Scientist: The binder covers a surface of an Actinomycetes 8-oxo-dGTP diphosphatase made mostly of loops, with some strand residues and a helical proline.

The target sequence is: MTRYKACIDVHLILRRADEILLGQRQNTGYADGCWHLPSGHTEDSEPATGALIREAAEEIGVRIDPAEVRFTHLMHHRTNEGRIALFFEVTRWSGEIVNTEPDKCTGWHWYPLTALPDQMIPYAAEALHHYLKGDVYAERGWEQP

The starting binder, our first template, is: HRSPSERRFNRRARELLERAAAATDPEERERLYREGYSAVQVFVEEAHNFRGASGEHDSEILEAAARRGPEEGRRYLFELLDRFDREDQQQQ

The two are predicted to dock like this:
Amino acid sequence: MTRYKACIDVHLILRRADEILLGQRQNTGYADGCWHLPSGHTEDSEPATGALIREAAEEIGVRIDPAEVRFTHLMHHRTNEGRIALFFEVTRWSGEIVNTEPDKCTGWHWYPLTALPDQMIPYAAEALHHYLKGDVYAERGWEQP
Amino acid sequence: HRSPSERRFNRRARELLERAAAATDPEERERLYREGYSAVQVFVEEAHNFRGASGEHDSEILEAAARRGPEEGRRYLFELLDRFDREDQQQQ
């Protein structure tokens, strides 16, 4: 039998004071109308921080110095048969935020960490609460009936 | 036992699908249906995460709804939501 494999996803907590950047999905065929962090899969042959910087440029047009990337939280969640979600905080970057895929995202907006939108993707909302508490690790969706 | 996220997305899905059923403008009906469908997807994903339940049959129903338009697809989606509601009642 083959070994179980989990996807590694990176998530950007782009932070300005007590606000973070969130985008709203549209016309993607999945979770449309939900808010999420700039994020994406790691690719073959790249480390997680490299994927984070690449995704930031691709989705919101900003450039991030690797020295500014701070790991904050890891969530092992059961969504889609198990994923490792890594969360990185960045408070300094270059370039202006732009919506690079307007057909698939309504826009990127700053939200207070204490007032996240109701229709945020559930695992990411939970991970942000962990991030605020300073939790380094969490598991989600592994409770058995 | 339904989690808070399951309750939120079930409610959102039902509200959107009911509005789609009542809409007279075809473009609005299609838009509401697509948003309702997406809310059902998130609900089912959350239910599988928290219950450990098999999702094999649920995925087939979602695909069938996606292939049908908003009028017939809504029936599949409501039947799916209603089945989860019945299962939740039986576990109480």

Colleague: Every structure and binding outcome here is computed, not measured. The binder's first helix lies against the target's C34, Q119 and P122, while its second runs past target residues G29 to D32, P122, T79 and R140.

Scientist: What would you anticipate from E46→Q + G52→N in the binder?

Colleague: A large predicted decline. E46, on the second helix, rests against the target's P122 and forms a salt bridge with its R140, while loop residue G52 only grazes the target. The variant has no reliable docking position. Losing the charge pair is a plausible cause, but the replacements are not separated.

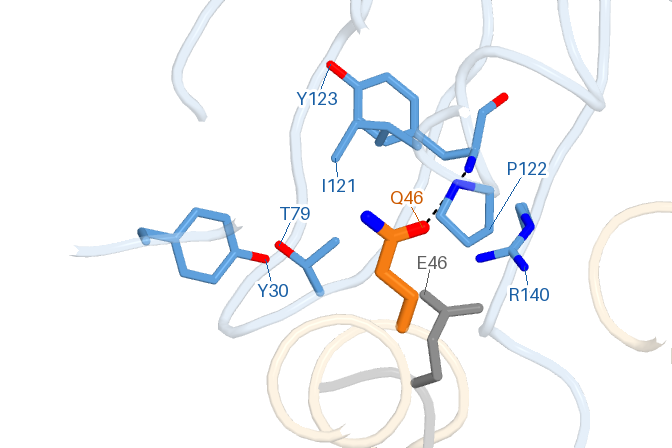
E46→Q is shown near target P122 and R140, with the old side chain gray, the new one orange and target residues blue. Here and below, any dashes link polar atoms that lie close in one sampled model; only those that persist from model to model count as bonds in the text.

Scientist: Does the binder attach better after F9→L?

Colleague: No, it is predicted to attach far less well. F9, on the first helix, lies against the target's C34 and P122, and with leucine no convincing complex emerges. Leucine is also hydrophobic, so the ring's size or flat shape probably matters.

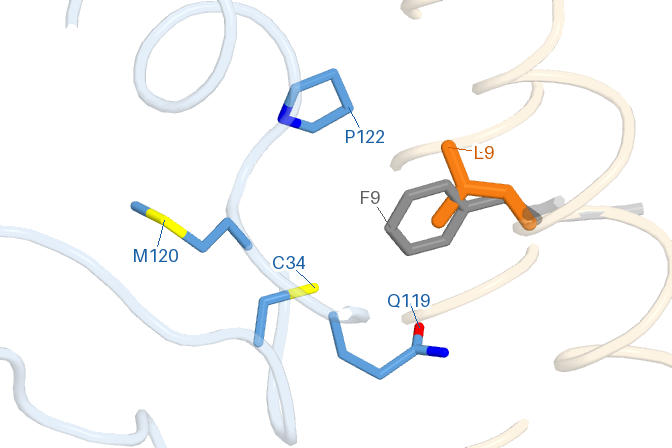
F9→L is shown with target C34, Q119 and P122.

Scientist: Does Q41→W + E46→Y improve recognition of the target?

Colleague: No, modelled recognition worsens greatly. Q41, on the second helix, hydrogen-bonds to the target's G29 backbone and leans on its Y30. Bulky rings replace both that amide and the acid facing target R140, and the binder's placement becomes uncertain. Either replacement could be responsible.

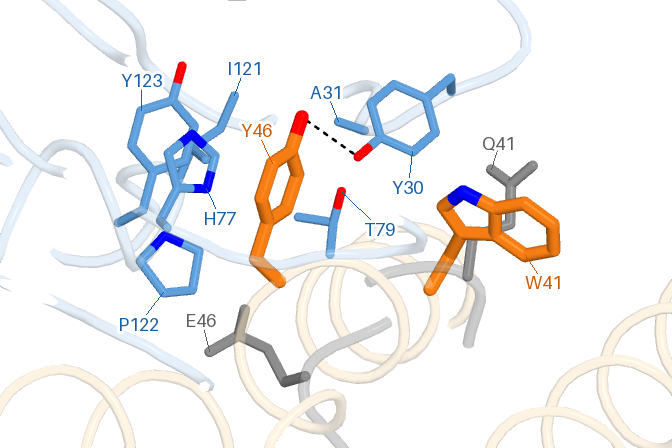
Q41→W + E46→Y is shown with target Y30, A31, T79 and P122.

Scientist: What do you expect from E35→L?

Colleague: A predicted improvement, and this design becomes the template. E35, on the second helix, makes no lasting contact, whereas leucine settles against the target's D32. Removing a negative charge near that aspartate may help as much as the added packing.

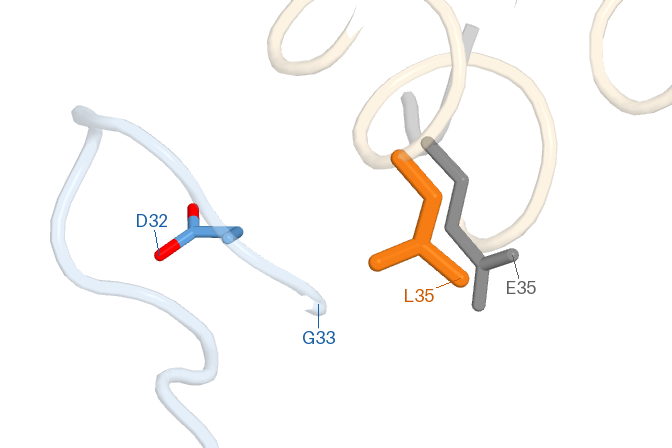
E35→L is shown with target D32 and G33.

Scientist: Is attachment better with F9→N?

Colleague: No, the prediction is far worse. In this template F9 touches the target's C34, Q119 and P122. Asparagine hardly reaches P122, and the binder's S5 loses that proline too. As with leucine, a smaller side chain seems unable to replace the ring.

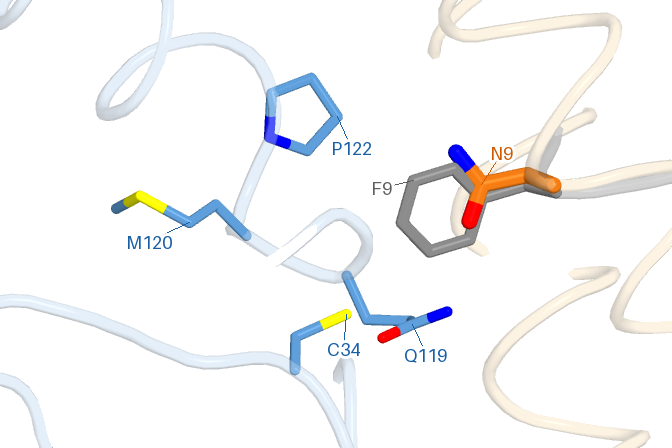
F9→N is shown with target C34, Q119 and P122.

Scientist: Does S38→G improve recognition?

Colleague: Yes, predicted recognition improves, so G38 joins the template. The serine, on the second helix, touches the target's A31 and D32 and hydrogen-bonds to the D32 backbone. Glycine gives up nearly all of that, but the binder's E45 and N49 gain packing against target T79, and N49 bonds to the target's N80 backbone. Removing the side chain may let the helix settle differently.

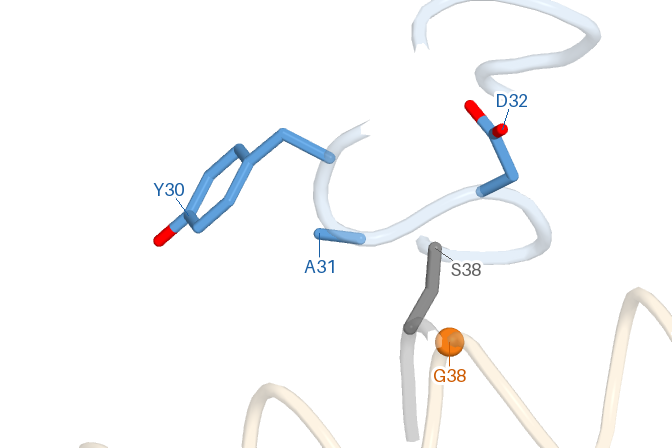
S38→G is shown with target Y30, A31 and D32.

Scientist: What would N49→L + F50→A do?

Colleague: Predicted binding improves, and both replacements carry forward. Late in the second helix, N49 hydrogen-bonds to the backbone of target R78 and N80, while leucine lies against R78 and G141. Alanine gives up F50's contacts with target R140 and G141. Elsewhere, the binder's R8, R12 and R34 gain contacts with target D118, Q119 and N27, respectively. This design alone cannot divide the credit.

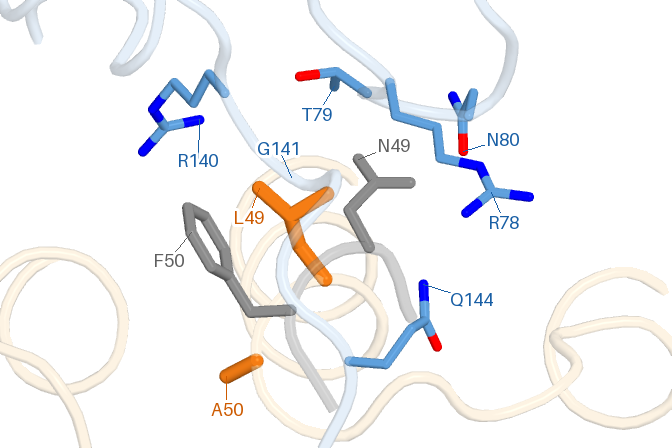
N49→L + F50→A is shown with target R78, N80, R140 and G141.

Scientist: Does the binder hold on better after R8→K + F9→L?

Colleague: No, it is expected to hold less well. R8, on the first helix, packs against the target's D118 and bonds to its backbone, whereas lysine only brushes it. L9 keeps target Q119 but loses C34 and P122. That fits the earlier leucine result, though lysine may contribute.

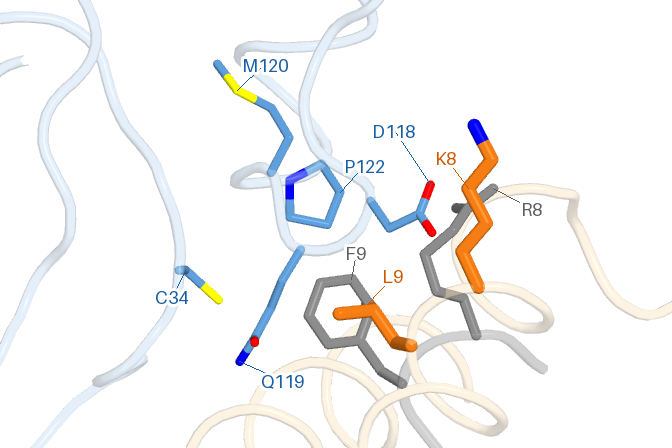
R8→K + F9→L is shown with target C34, D118, Q119 and P122.

Scientist: Does R8→Q + L35→F improve recognition?

Colleague: Yes, computed recognition improves, making this the template. L35 by now only skims the target's D32 and G33. Phenylalanine spreads across target Q24, Q26, D32 and G33, and a backbone hydrogen bond links it to target Q119. Q8 loses arginine's bond to target D118, so the broad ring is the likelier source of the gain, though it is not isolated.

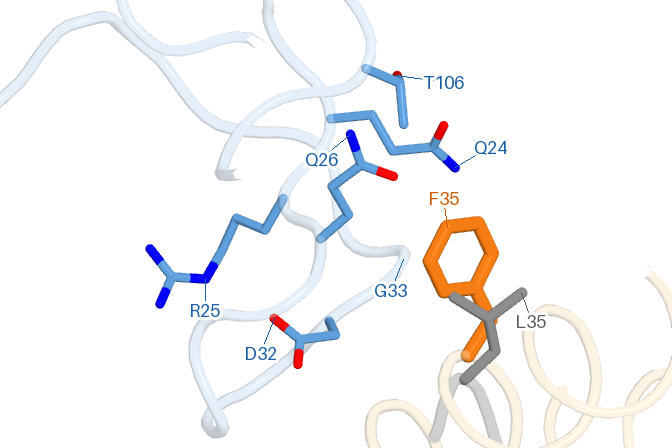
L35→F is shown with target Q24, Q26, D32 and G33.

Scientist: What would you anticipate from E45→K?

Colleague: Essentially no predicted change, so the template keeps E45. This second-helix glutamate hydrogen-bonds to the target's Y30 and N80 and packs against Y30. Lysine leaves Y30, but keeps a bond to N80 and rests on target T79. These partners are uncharged, which may be why a long polar side chain of either charge serves.

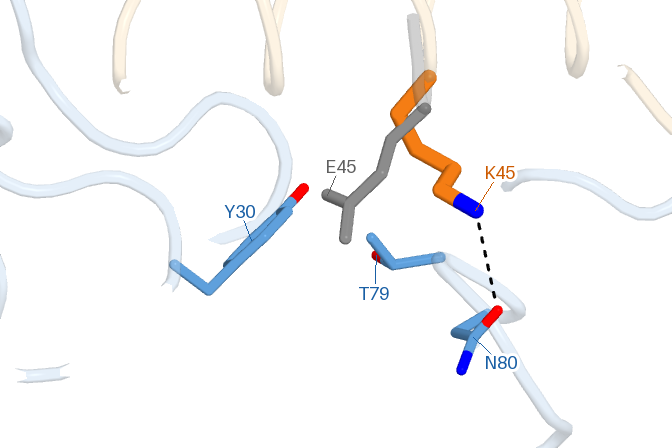
E45→K is shown with target Y30, T79 and N80.

Scientist: Is attachment better after A39→G + E45→Y?

Colleague: No, modelled attachment is much poorer. Tyrosine lies against the target's Y30 and N80 without glutamate's hydrogen bonds. Position 39 makes only faint contacts either way, but a glycine right after G38 could loosen the helix. The binder also loses S5's contact with target P122 and F35's bond to target Q119. Either replacement might be behind this.

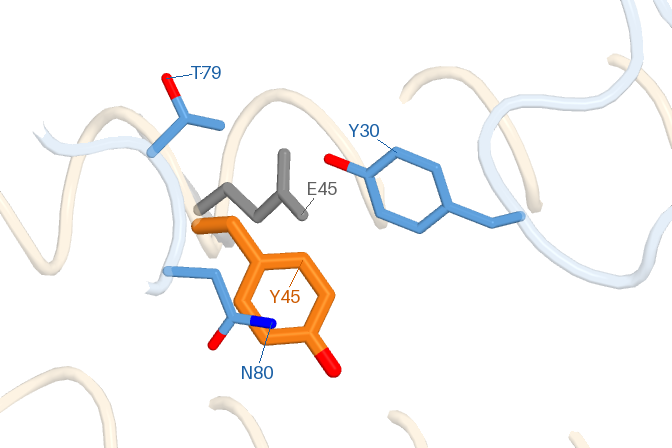
E45→Y is shown with target Y30, T79 and N80.

Scientist: Does R12→W + F35→L improve recognition?

Colleague: No, predicted recognition worsens. R12, on the first helix, hydrogen-bonds to the target's Q119, whereas tryptophan simply packs against it and D118. L35 retreats to light contact with target D32 and G33. That lost coverage is a likely cause, although tryptophan may share the blame.

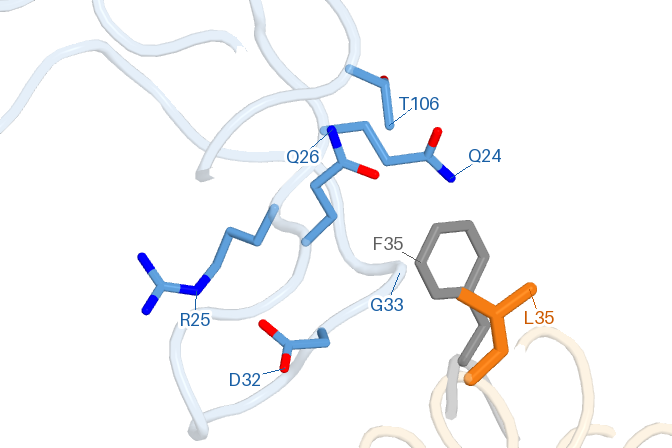
F35→L is shown with target Q24, Q26, D32 and G33.

Scientist: What do you expect from R12→L alone?

Colleague: Predicted binding is about the same, and R12 stays. Leucine trades the hydrogen bond for packing against the target's D118 and Q119. That bond therefore looks dispensable, which points further toward position 35 in the previous design.

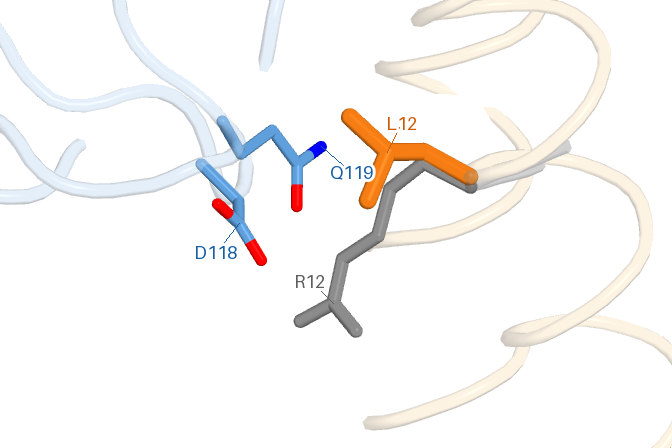
R12→L is shown with target D118 and Q119.

Scientist: Does the binder attach better with E46→M + R51→N?

Colleague: No, it is predicted to attach far less well. Methionine cannot reproduce E46's salt bridge to the target's R140, while R51, at the end of the second helix, has only a glancing contact with target P145 to lose. The variant finds no dependable placement, and suspicion again falls on losing the acid.

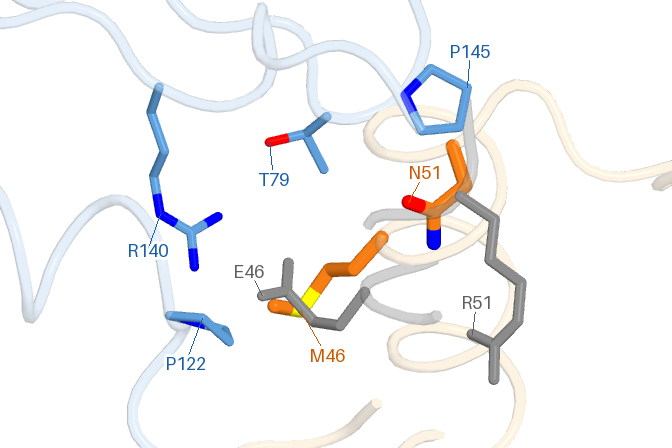
E46→M + R51→N is overlaid on the template's pose, with target P122, R140 and P145.

Scientist: Does S5→Y + G52→L improve recognition?

Colleague: No, computed recognition worsens sharply. Tyrosine keeps serine's contact with the target's P122 and adds A125, while L52 loses only a faint touch on target P145. The contacts do not explain the drop. The ring might crowd the interface, or the binder's loop might need glycine's flexibility.

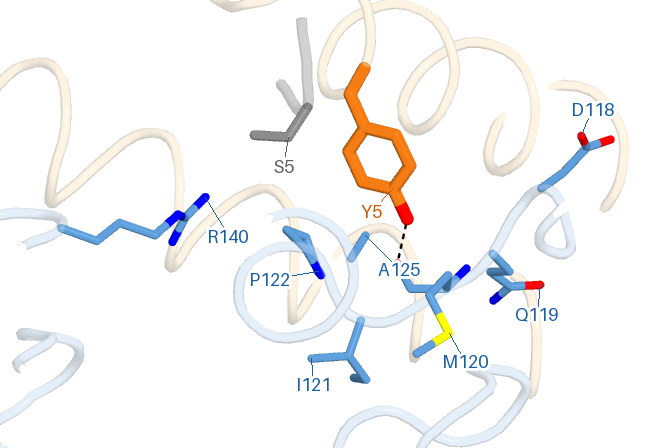
S5→Y is shown with target Q119, P122 and A125.

Scientist: What would F35→Q + Q41→N do?

Colleague: It brings a large predicted decline. Q35 keeps only target G33 from the patch the ring covers. N41 still touches the target's Y30, but loses glutamine's hydrogen bonds to the G29 and A31 backbone, probably because it is one carbon shorter. Both losses could matter.

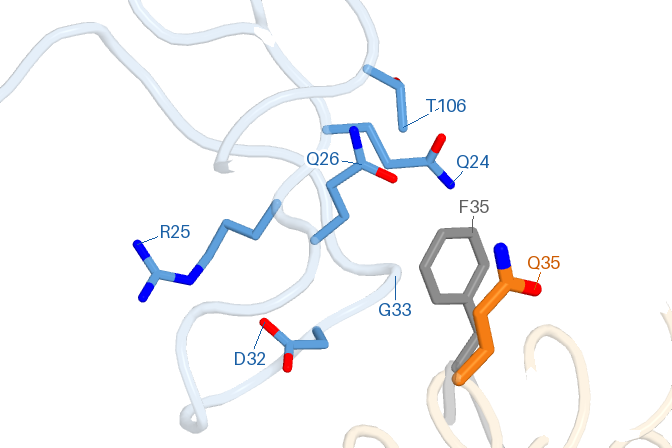
F35→Q is shown with target Q24, Q26, D32 and G33.

Scientist: Is attachment better after E46→Q + L49→R?

Colleague: No, it is expected to be far weaker. Q46 keeps its contact with the target's P122, but its link to R140 becomes a hydrogen bond without charge pairing. R49 packs against target R78, T79 and G141, yet brings positive charge close to R140. The binder's E6 picks up a salt bridge with R140, though it also nears the target's acidic E126. A poorer charge match is a reasonable explanation.

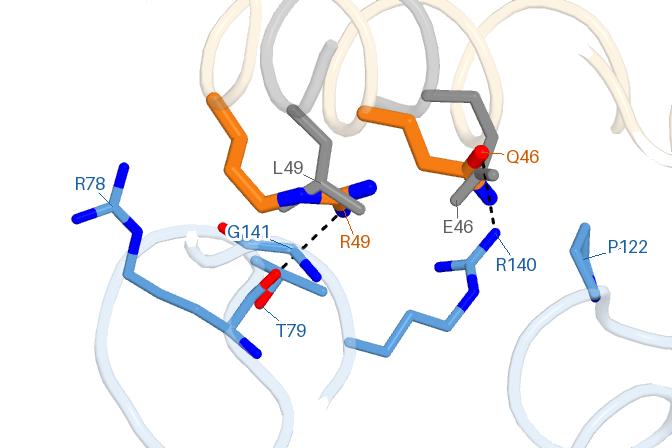
E46→Q + L49→R is shown with target R78, P122, R140 and G141.

Scientist: Does L49→N improve recognition?

Colleague: No, predicted recognition worsens. Leucine lies against the target's R78 and G141, whereas asparagine makes only slight contact with T79 and N80. With A50 unchanged, this isolates leucine's benefit in this template, probably from nonpolar packing.

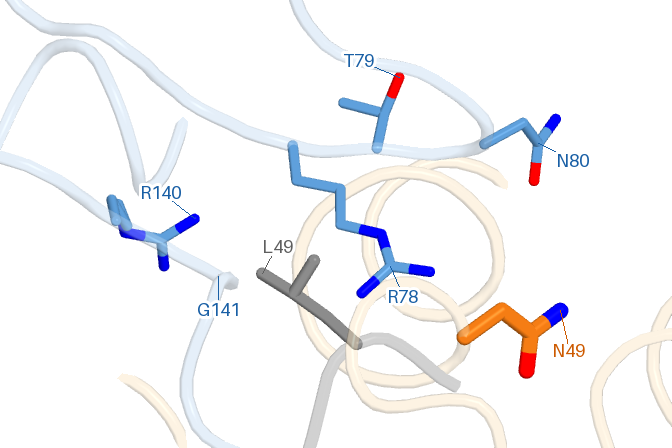
L49→N is shown with target R78, T79, N80 and G141.

Scientist: Which design comes out best overall?

Colleague: The one carrying R8→Q + E35→F + S38→G + N49→L + F50→A. Its predicted binding is far better than the starting binder's, and its interface is modelled with confidence.

Its sequence is: HRSPSERQFNRRARELLERAAAATDPEERERLYRFGYGAVQVFVEEAHLARGASGEHDSEILEAAARRGPEEGRRYLFELLDRFDREDQQQQ

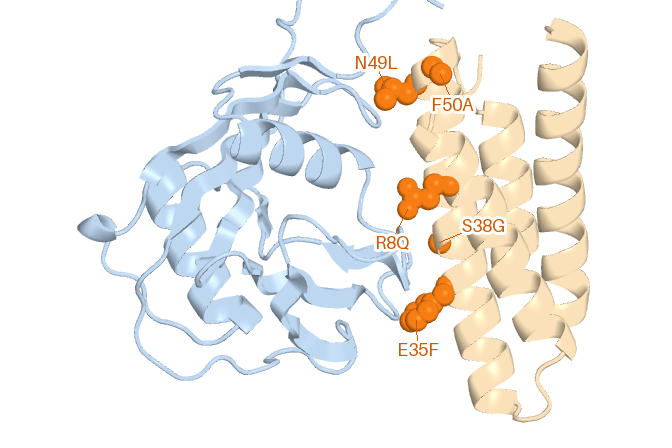
The final complex is shown with the target pale blue, the binder pale orange and side chains that differ from the start as orange spheres.

Scientist: So what does this target want from a binder?

Colleague: The predictions favor phenylalanine at binder position 9, against target C34, Q119 and P122, and at 35, across target Q24, Q26, D32 and G33. They favor glycine over serine at 38, and leucine at 49 against target R78 and G141. Binder V42 sits against target A31 and P122, but is never varied.

Among the polar contacts, they favor glutamate at 46 facing target R140, and glutamine at 41 reaching the target's G29 and A31 backbone, though both are only ever replaced alongside another residue. There is more freedom at 12, which accepts leucine, and at 45, which accepts lysine.

They argue against shrinking either phenylalanine, removing the acid at 46 or putting positive charge beside target R140. Extra bulk also calls for caution, since designs with new aromatic rings at 5, 12, 41, 45 or 46 all fare worse in the predictions, although each carries a second replacement.